# Reading a minibinder's interface, one side chain at a time

The starting design is a helical minibinder of 87 residues that lays its first two helices against an anaerobic, typically selenocysteine-containing protein from Methylobacteriaceae. The structures and the direction of every binding change come from computation, with no measurement to confirm them.

Target: MPRRSTRLRIPAVLLAAVTGLALPAAAQAQGQGKPLPPPASDAMPSIELTVEMRDGHPVCLPMELRLPADTNVALNVVSRADQPVTITMPGQFENGRVLHADGDLVHVASEKGYTVKREGRGQLRLRTVSAGEKSFACTGANSRSNPSEGKVILTPPAG

Starting design: SMSEEELKENLRDAVEDHVGNYDNLYKYLKIFIGDMIGDDDKLLDVAEKFLEEYADKVPEDQRRSYRRILRKIKRFIRRLKRRNRRR

This is the structural model for those sequences.
């Protein structure tokens, strides 16, 4: 066992040289805790969000969307609306928290949202934000001044 | 049904919402055009003309990317018009 512990200096060099350019040190510094620590649970529950037409405009259900906090979920979006609908969820669709998007969904960068096509379906795999209550909104292309608002209720996963 | 003025405002908003992200603009425009005006050849022509004319408002360093997706949208619009003629 070499007493030099040059291996300890290697971690410092590793911070600079992880390497080469394939993996910026910022990604490893990011892994040191702040934006995406490991998920708080190994489970990835499926959560449904449906878009329906009510009184001539789209609404998203449930209006209280319950998610485990700080962990991975699969958000399944199924729209029965007759128009495209944009789902906005402040804080949740940014900072690397959308791990994968699939199906009839398109990212709308300026609104930090996702649009589902009329009568479409898709899935967002998310790393959820911290515990608390947040808002979300669903805005139809035909009623952009009249979004349907709801809450996201995030609770710590069991334990 | 959507008026020409409403259509142009929605298209302007869509392009502005996706500045610098033209692959997503293309995907969004397919959804929007198909869902909202896909059955109306006159509005499809209005959309195509608007998007062609908008190219001059795109920053110069982004125009090549914008024109690439514009060609793809024009192909999509032609496909919708062919579908509409079969009905």
């Amino acid at each position: 066992m070499p007493r030099r512990s040059t291996r300890l200096r290697i971690p410092a060099v590793l911070l600079a040289a992880v390497t080469g350019l394939a993996l910026p040190a910022a990604a490893q510094a990011q892994g040191q805790g702040k934006p995406l620590p490991p998920p708080a649970s190994d489970a990835m529950p499926s959560i449904e969000l449906t878009v329906e037409m009510r009184d001539g405009h789209p609404v998203c259900l449930p209006m209280e969307l319950r998610l485990p906090a700080d962990t991975n979920v699969a958000l399944n979006v199924v729209s029965r609306a007759d128009q495209p609908v944009t789902i906005t969820m402040p804080g949740q669709f940014e900072n690397g928290r959308v791990l994968h998007a699939d199906g009839d969904l398109v990212h709308v960068a300026s609104e930090k949202g996702y649009t589902v096509k009329r009568e479409g379906r898709g899935q967002l795999r998310l790393r959820t934000v911290s515990a608390g209550e947040k808002s979300f909104a669903c805005t139809g292309a035909n009623s952009r001044s009249n979004p349907s608002e709801g809450k996201v209720i995030l609770t710590p996963p069991a334990g | 049904s959507m008026s020409e003025e409403e259509l142009k405002e929605n298209l302007r908003d869509a392009v502005e919402d996706h500045v610098g992200n033209y692959d997503n603009l293309y995907k969004y425009l397919k959804i929007f055009i198909g869902d909202m005006i896909g059955d109306d050849d006159k509005l499809l022509d209005v959309a195509e003309k608007f998007l062609e004319e908008y190219a001059d408002k795109v920053p110069e360093d982004q125009r090549r990317s914008y024109r690439r997706i514009l060609r793809k949208i024009k192909r999509f619009i032609r496909r919708l018009k062919r579908r509409n003629r079969r009905r």

From helix 1, Asn10 and Asp13 reach the target's Arg144, while Asp17 hydrogen-bonds to its Ser110, close to the like-charged Glu111. From helix 2, Lys27, Tyr28 and Ile31 cover a strand surface that includes target Val106 and Thr115, and Asp35 and Met36 meet the loops around target Pro84. This design is the first running best, and each new design is built from and compared with the running best.

## Contacts along helices 1 and 2

Changing binder Lys27 to Ser and Tyr28 to Phe gives a design predicted to bind far worse. These helix 2 residues originally rest against target Val106 and Thr115, respectively, and the variant has no reliable placement. Serine gives up lysine's long carbon chain and phenylalanine gives up a hydroxyl. Either loss could be responsible.

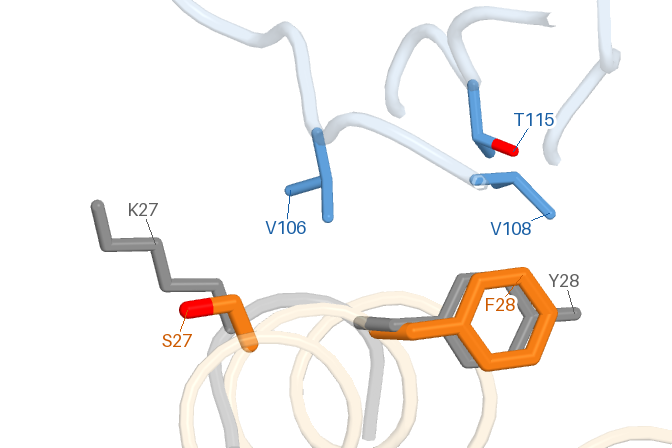
Lys27 to Ser and Tyr28 to Phe near target Val106, Val108 and Thr115, with old side chains gray, new ones orange and target residues blue. Dashes in these pictures mark polar contacts in a single prediction; the text counts only contacts that most of the models share.

With Asn10 to Tyr in helix 1 and Gly34 to Gln in helix 2, the binder is predicted to bind worse. Asn10 hydrogen-bonds to target Arg144 and Gly34 only grazes target Arg118, but the variant's contacts are uncertain. Both substitutions add bulk, so crowding at either site is possible.

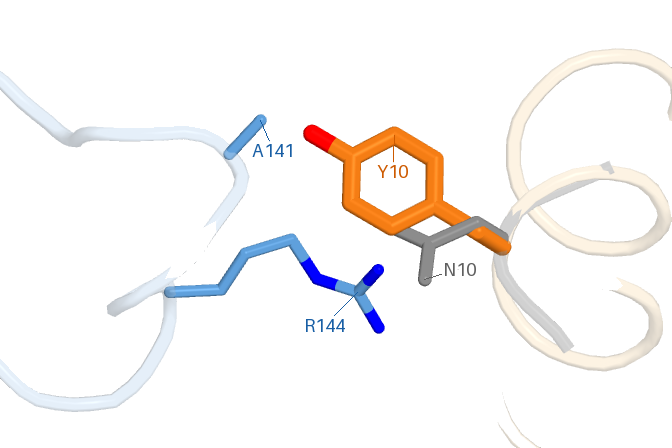
Asn10 to Tyr, overlaid on the earlier pose, with target Ala141 and Arg144.

## Helix 2 and the loops around Pro84

Binder Asp35 to Thr is predicted to bind far worse. The aspartate lies against target Pro84 and holds Arg118 through a salt bridge and hydrogen bonds involving the backbone. With threonine, no convincing pose emerges. It is neutral and branches next to the backbone, so it probably cannot reproduce that network.

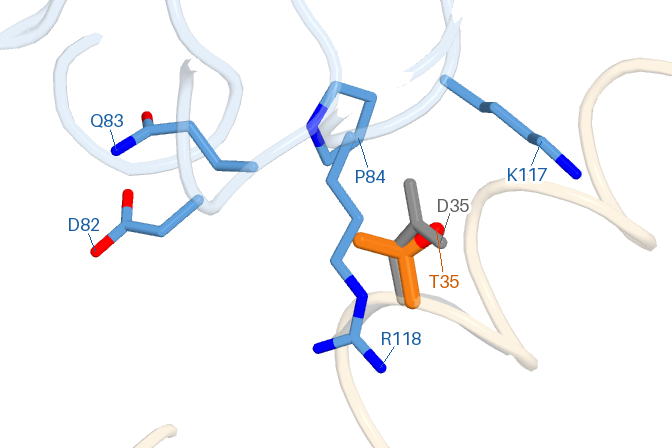
Asp35 to Thr, overlaid on the earlier pose, with target Pro84, Lys117 and Arg118.

Next door, binder Met36 to Asp is also predicted to bind much worse. Methionine nestles among target Gln83, Pro84 and Ala141, whereas the variant finds no dependable position. A short, charged side chain would cover less of this patch and be costly to pull out of water, which may explain the drop.

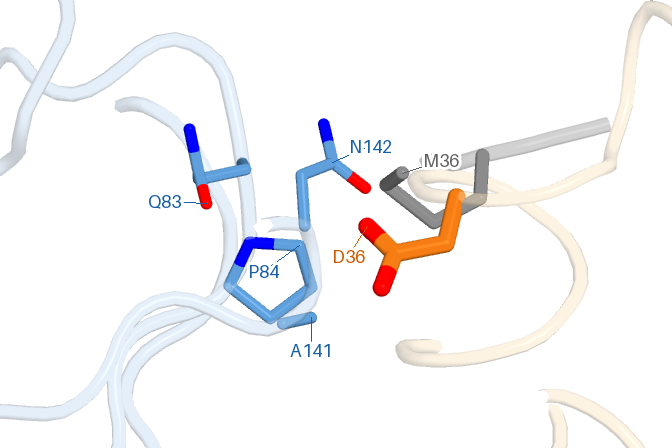
Met36 to Asp beside target Gln83, Pro84, Ala141 and Asn142.

Binder Ile37 to Val is predicted to bind about the same. Neither side chain at this helix 2 position keeps steady contact with the target, so trimming one carbon has little to disturb. The starting design stays the running best.

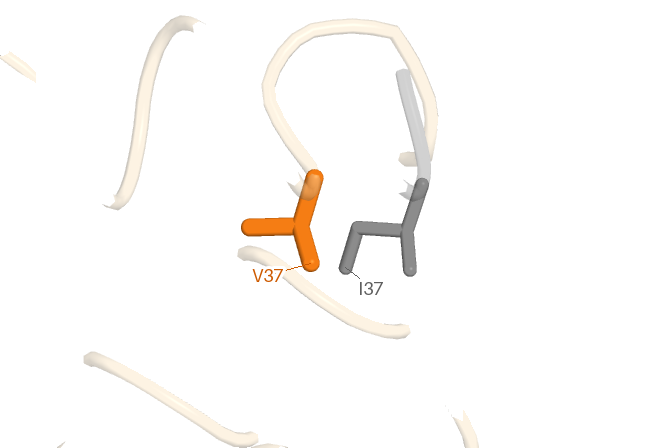
Ile37 to Val, with no target residue close enough to be drawn.

Pairing Asn24 to Val with Asp35 to Glu, both in helix 2, yields a design predicted to bind far worse. Asn24 originally brushes target Val106 and His107, and the variant cannot be placed with confidence. Glutamate keeps the negative charge but carries it one carbon farther out, perhaps too far for the Arg118 network. The loss of Asn24's amide could matter too.

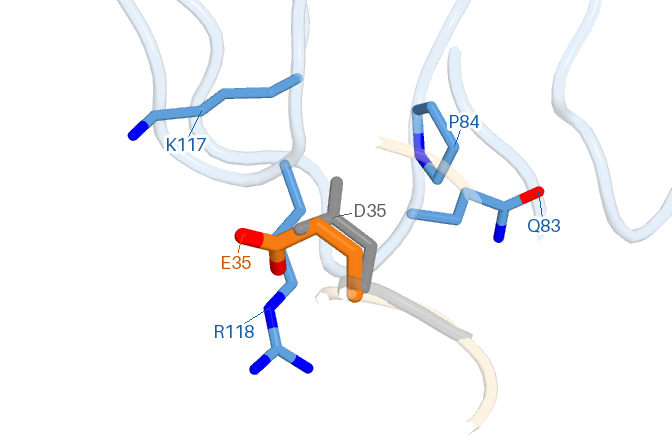
Asp35 to Glu, overlaid on the earlier pose, with target Pro84, Lys117 and Arg118.

The design with binder Lys27 to Leu and Asp35 to Gln is predicted to bind worse. Its pose is too uncertain to show what replaces the contacts with target Val106 and Arg118. Leucine keeps a nonpolar surface but drops lysine's amine, and glutamine can hydrogen-bond but cannot form a salt bridge. Their effects cannot be separated here.

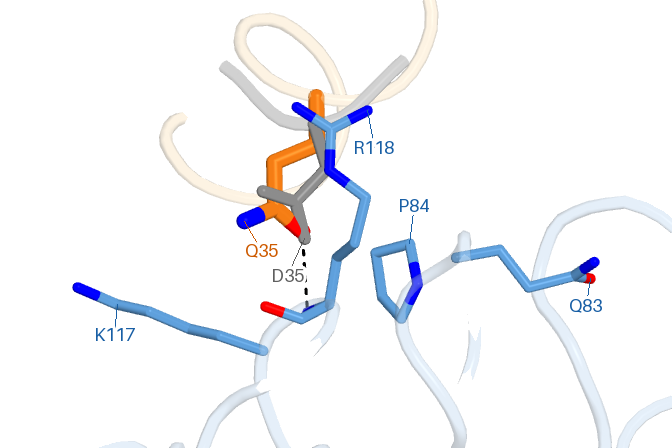
Asp35 to Gln near target Pro84, Lys117 and Arg118.

## Arg144, Arg118 and the surface between them

Back in helix 1, Asn10 to Thr is predicted to bind about as well as the running best, and is not kept. Threonine hydrogen-bonds to target Arg144 as asparagine does, which suggests that this site accepts different polar partners.

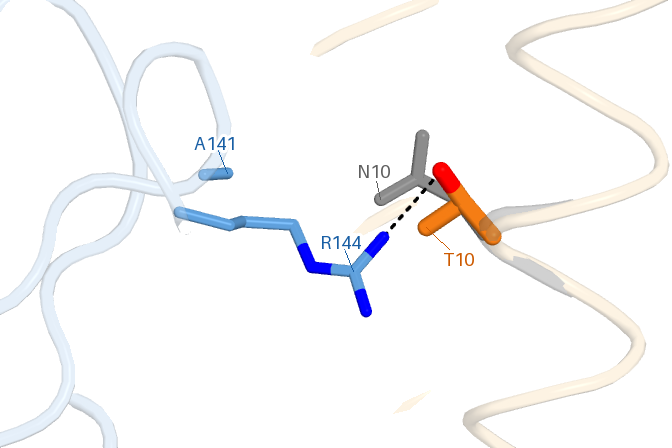
Asn10 to Thr with target Ala141 and Arg144.

For binder Asp35 to Tyr, the prediction is far worse binding. The contacts with target Pro84 and Arg118 give way to an unsettled pose. A large neutral ring fares poorly here, as the small threonine does, and no design lacking Asp35 has matched the start. Aspartate's charge and short reach may both count.

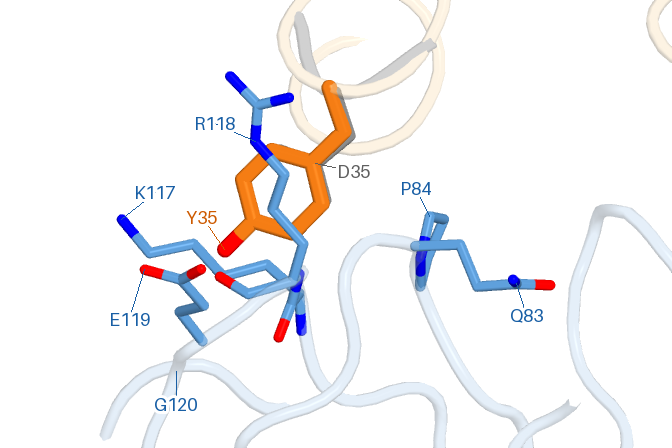
Asp35 to Tyr, overlaid on the earlier pose, with target Pro84, Lys117, Arg118 and Glu119.

Replacing Tyr28 with Glu in helix 2 leaves the binder predicted to bind much worse. The tyrosine leans on target Thr115, while the glutamate variant has no trustworthy pose. Swapping a broad ring for a charge probably suits this surface badly, given the nearby valines.

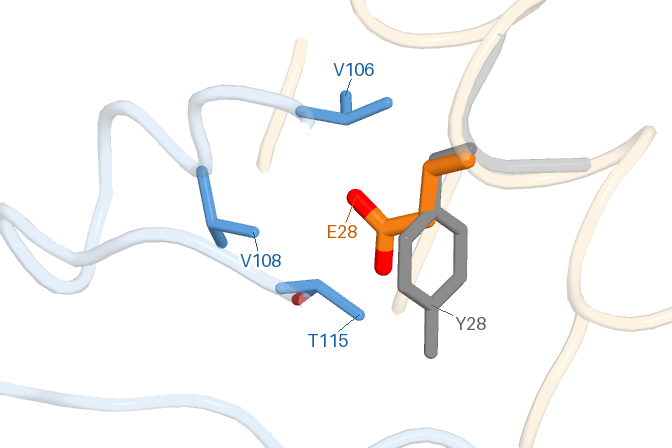
Tyr28 to Glu, overlaid on the earlier pose, with target Val106, Val108 and Thr115.

Lys27 to Phe together with Phe32 to Leu, again in helix 2, is predicted to bind far worse. Lys27 lies along target Val106 and Phe32 just reaches target Ala141, but the new contacts are unresolved. Every design replacing Lys27 has lost ground, although always with a second substitution, so lysine's importance is only suggested.

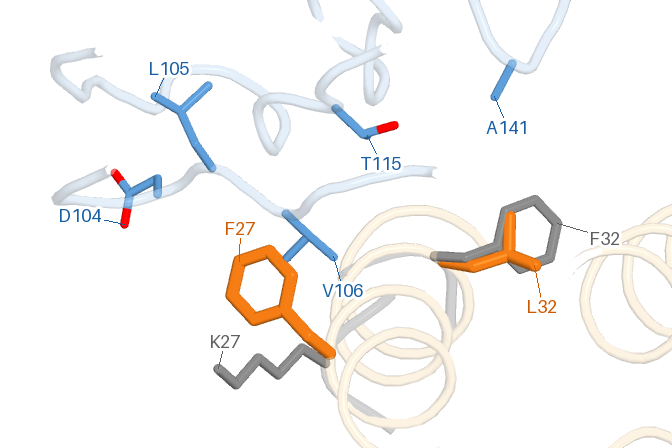
Lys27 to Phe and Phe32 to Leu, overlaid on the earlier pose, with target Leu105, Val106 and Ala141.

A design combining binder Met36 to Asp with Ile69 to Phe is predicted to bind far worse. Ile69, in helix 4, has no lasting target contact, and the variant again lacks a clear pose. Losing methionine's fit against target Gln83, Pro84 and Ala141 could be explanation enough, since that substitution alone is similarly damaging.

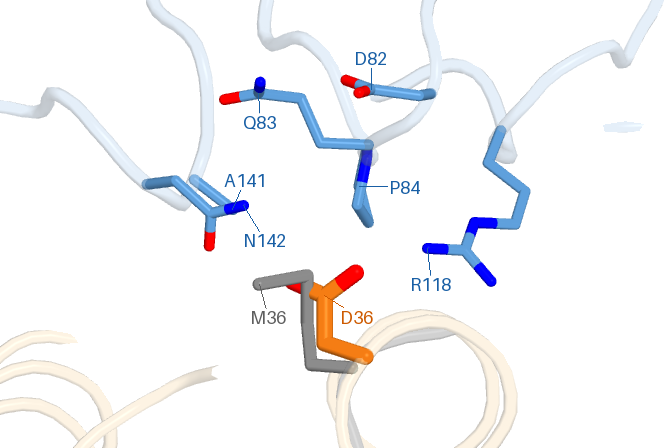
Met36 to Asp near target Gln83, Pro84, Ala141 and Asn142.

## Helix 1 and the strand carrying Val106 and Val108

With Asp13 to Trp in helix 1 and Glu60 to Pro in a loop, the binder is predicted to bind better. Position 13 trades its salt bridge with target Arg144 for ring contact with Glu111 and Arg144, and binder Asn21 gains contact with target Ala109. Tryptophan can cover the carbon stretches of charged side chains, which may outweigh an exposed salt bridge. Position 60 has no steady target contact either way, but proline could stiffen the loop, so neither substitution gets sole credit. Both enter the running best.

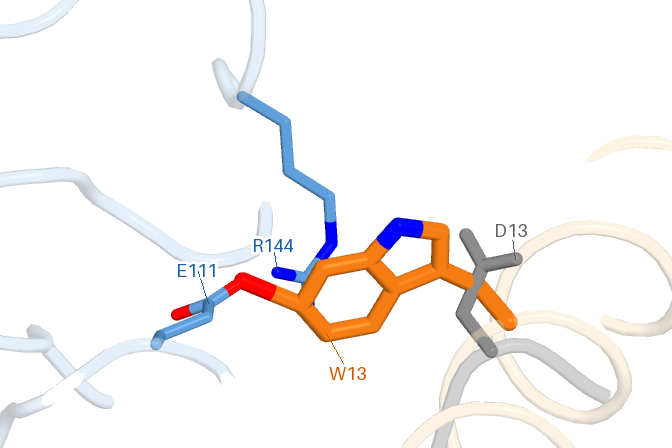
Asp13 to Trp with target Glu111 and Arg144.

Adding His18 to Phe in helix 1 gives a design predicted to bind far better. Histidine only skims target His107, Val108 and Ala109, whereas phenylalanine settles onto Val108 and the pose shifts. Binder Trp13 now meets Val108 too, while Asn24 and Tyr28 gain contact with target Val106. In exchange, Trp13 leaves Arg144, Asn21 leaves Ala109 and Phe32 leaves Ala141. The likely benefit is a nonpolar cluster that shields the target's valines from water. This becomes the running best.

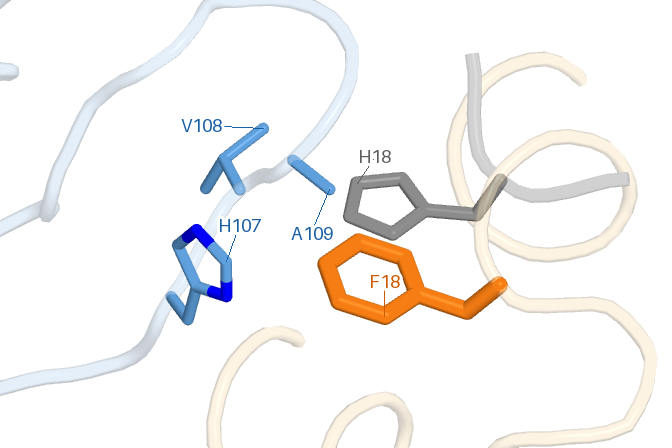
His18 to Phe beside target His107, Val108 and Ala109.

Ile31 to Phe in helix 2 is predicted to bind far worse. Isoleucine touches target Pro84, Val106 and Lys117. The ring keeps the latter two, drops Pro84 and spreads to Asp104, Leu105 and Val116. Elsewhere, binder Tyr28 loses Val108 and Met36 swaps Ala141 for Gln83, while Trp13 regains Arg144 and Phe32 regains Ala141. The larger side chain may lever the binder off its previous seat, so wider contact need not mean a better fit.

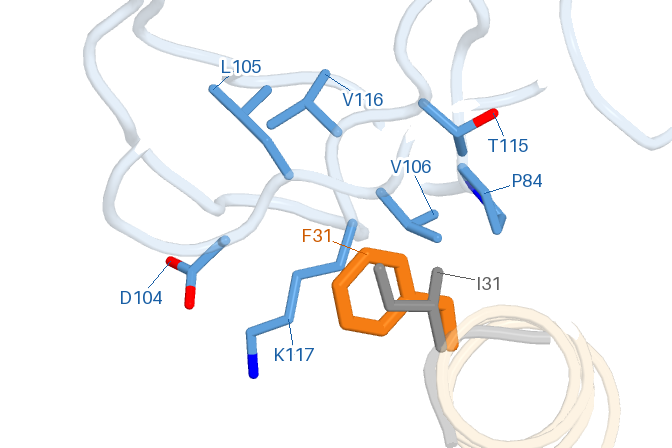
Ile31 to Phe among target Pro84, Asp104, Leu105, Val106, Val116 and Lys117.

In helix 1, Asn10 to His is predicted to bind better and joins the running best. Both side chains hydrogen-bond to target Arg144, so the contacts do not explain the gain.

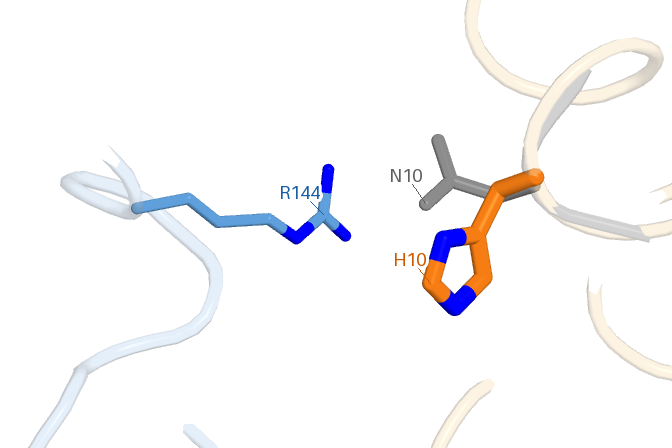
Asn10 to His with target Arg144.

## What this target wants

The best design overall carries Asn10 to His, Asp13 to Trp, His18 to Phe and Glu60 to Pro. It has a confidently modelled interface and is predicted to bind far better than the start.

Final design: SMSEEELKEHLRWAVEDFVGNYDNLYKYLKIFIGDMIGDDDKLLDVAEKFLEEYADKVPPDQRRSYRRILRKIKRFIRRLKRRNRRR

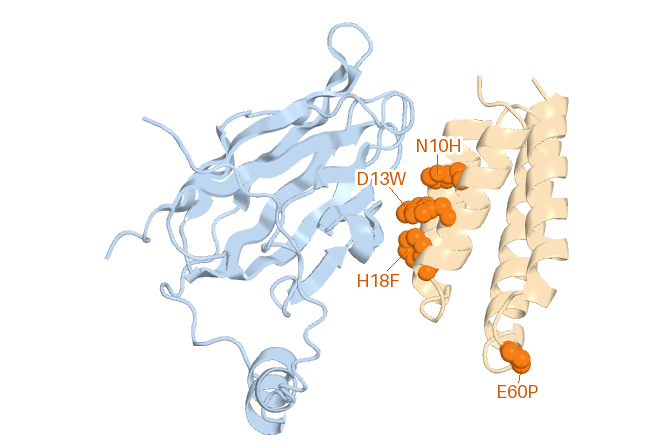
The whole final complex, with the target pale blue, the binder pale orange and the side chains that differ from the start as orange spheres.

The predictions favor a nonpolar center over target Val106 and Val108. Binder Trp13, Phe18 and Tyr28 gather around Val108, with Phe18 the clearest single gain. Ile31 fits against target Val106 and Lys117, and Met36 covers target Pro84, Ala141 and Asn142.

Around that center, they favor well-placed polar groups. Binder His10 hydrogen-bonds to target Arg144 and Asp17 to Ser110, while Asn24 and Lys27 bond to the backbone of target His107 and Leu105, respectively. Binder Asp35 keeps its hydrogen bond to the backbone of Arg118, and its salt bridge in the final model is with Lys117.

The substitutions to avoid, as predicted, are an acidic side chain at binder position 28 or 36, phenylalanine at 31, and replacement of Asp35. Keeping Lys27 also looks prudent, though that evidence comes only from paired substitutions.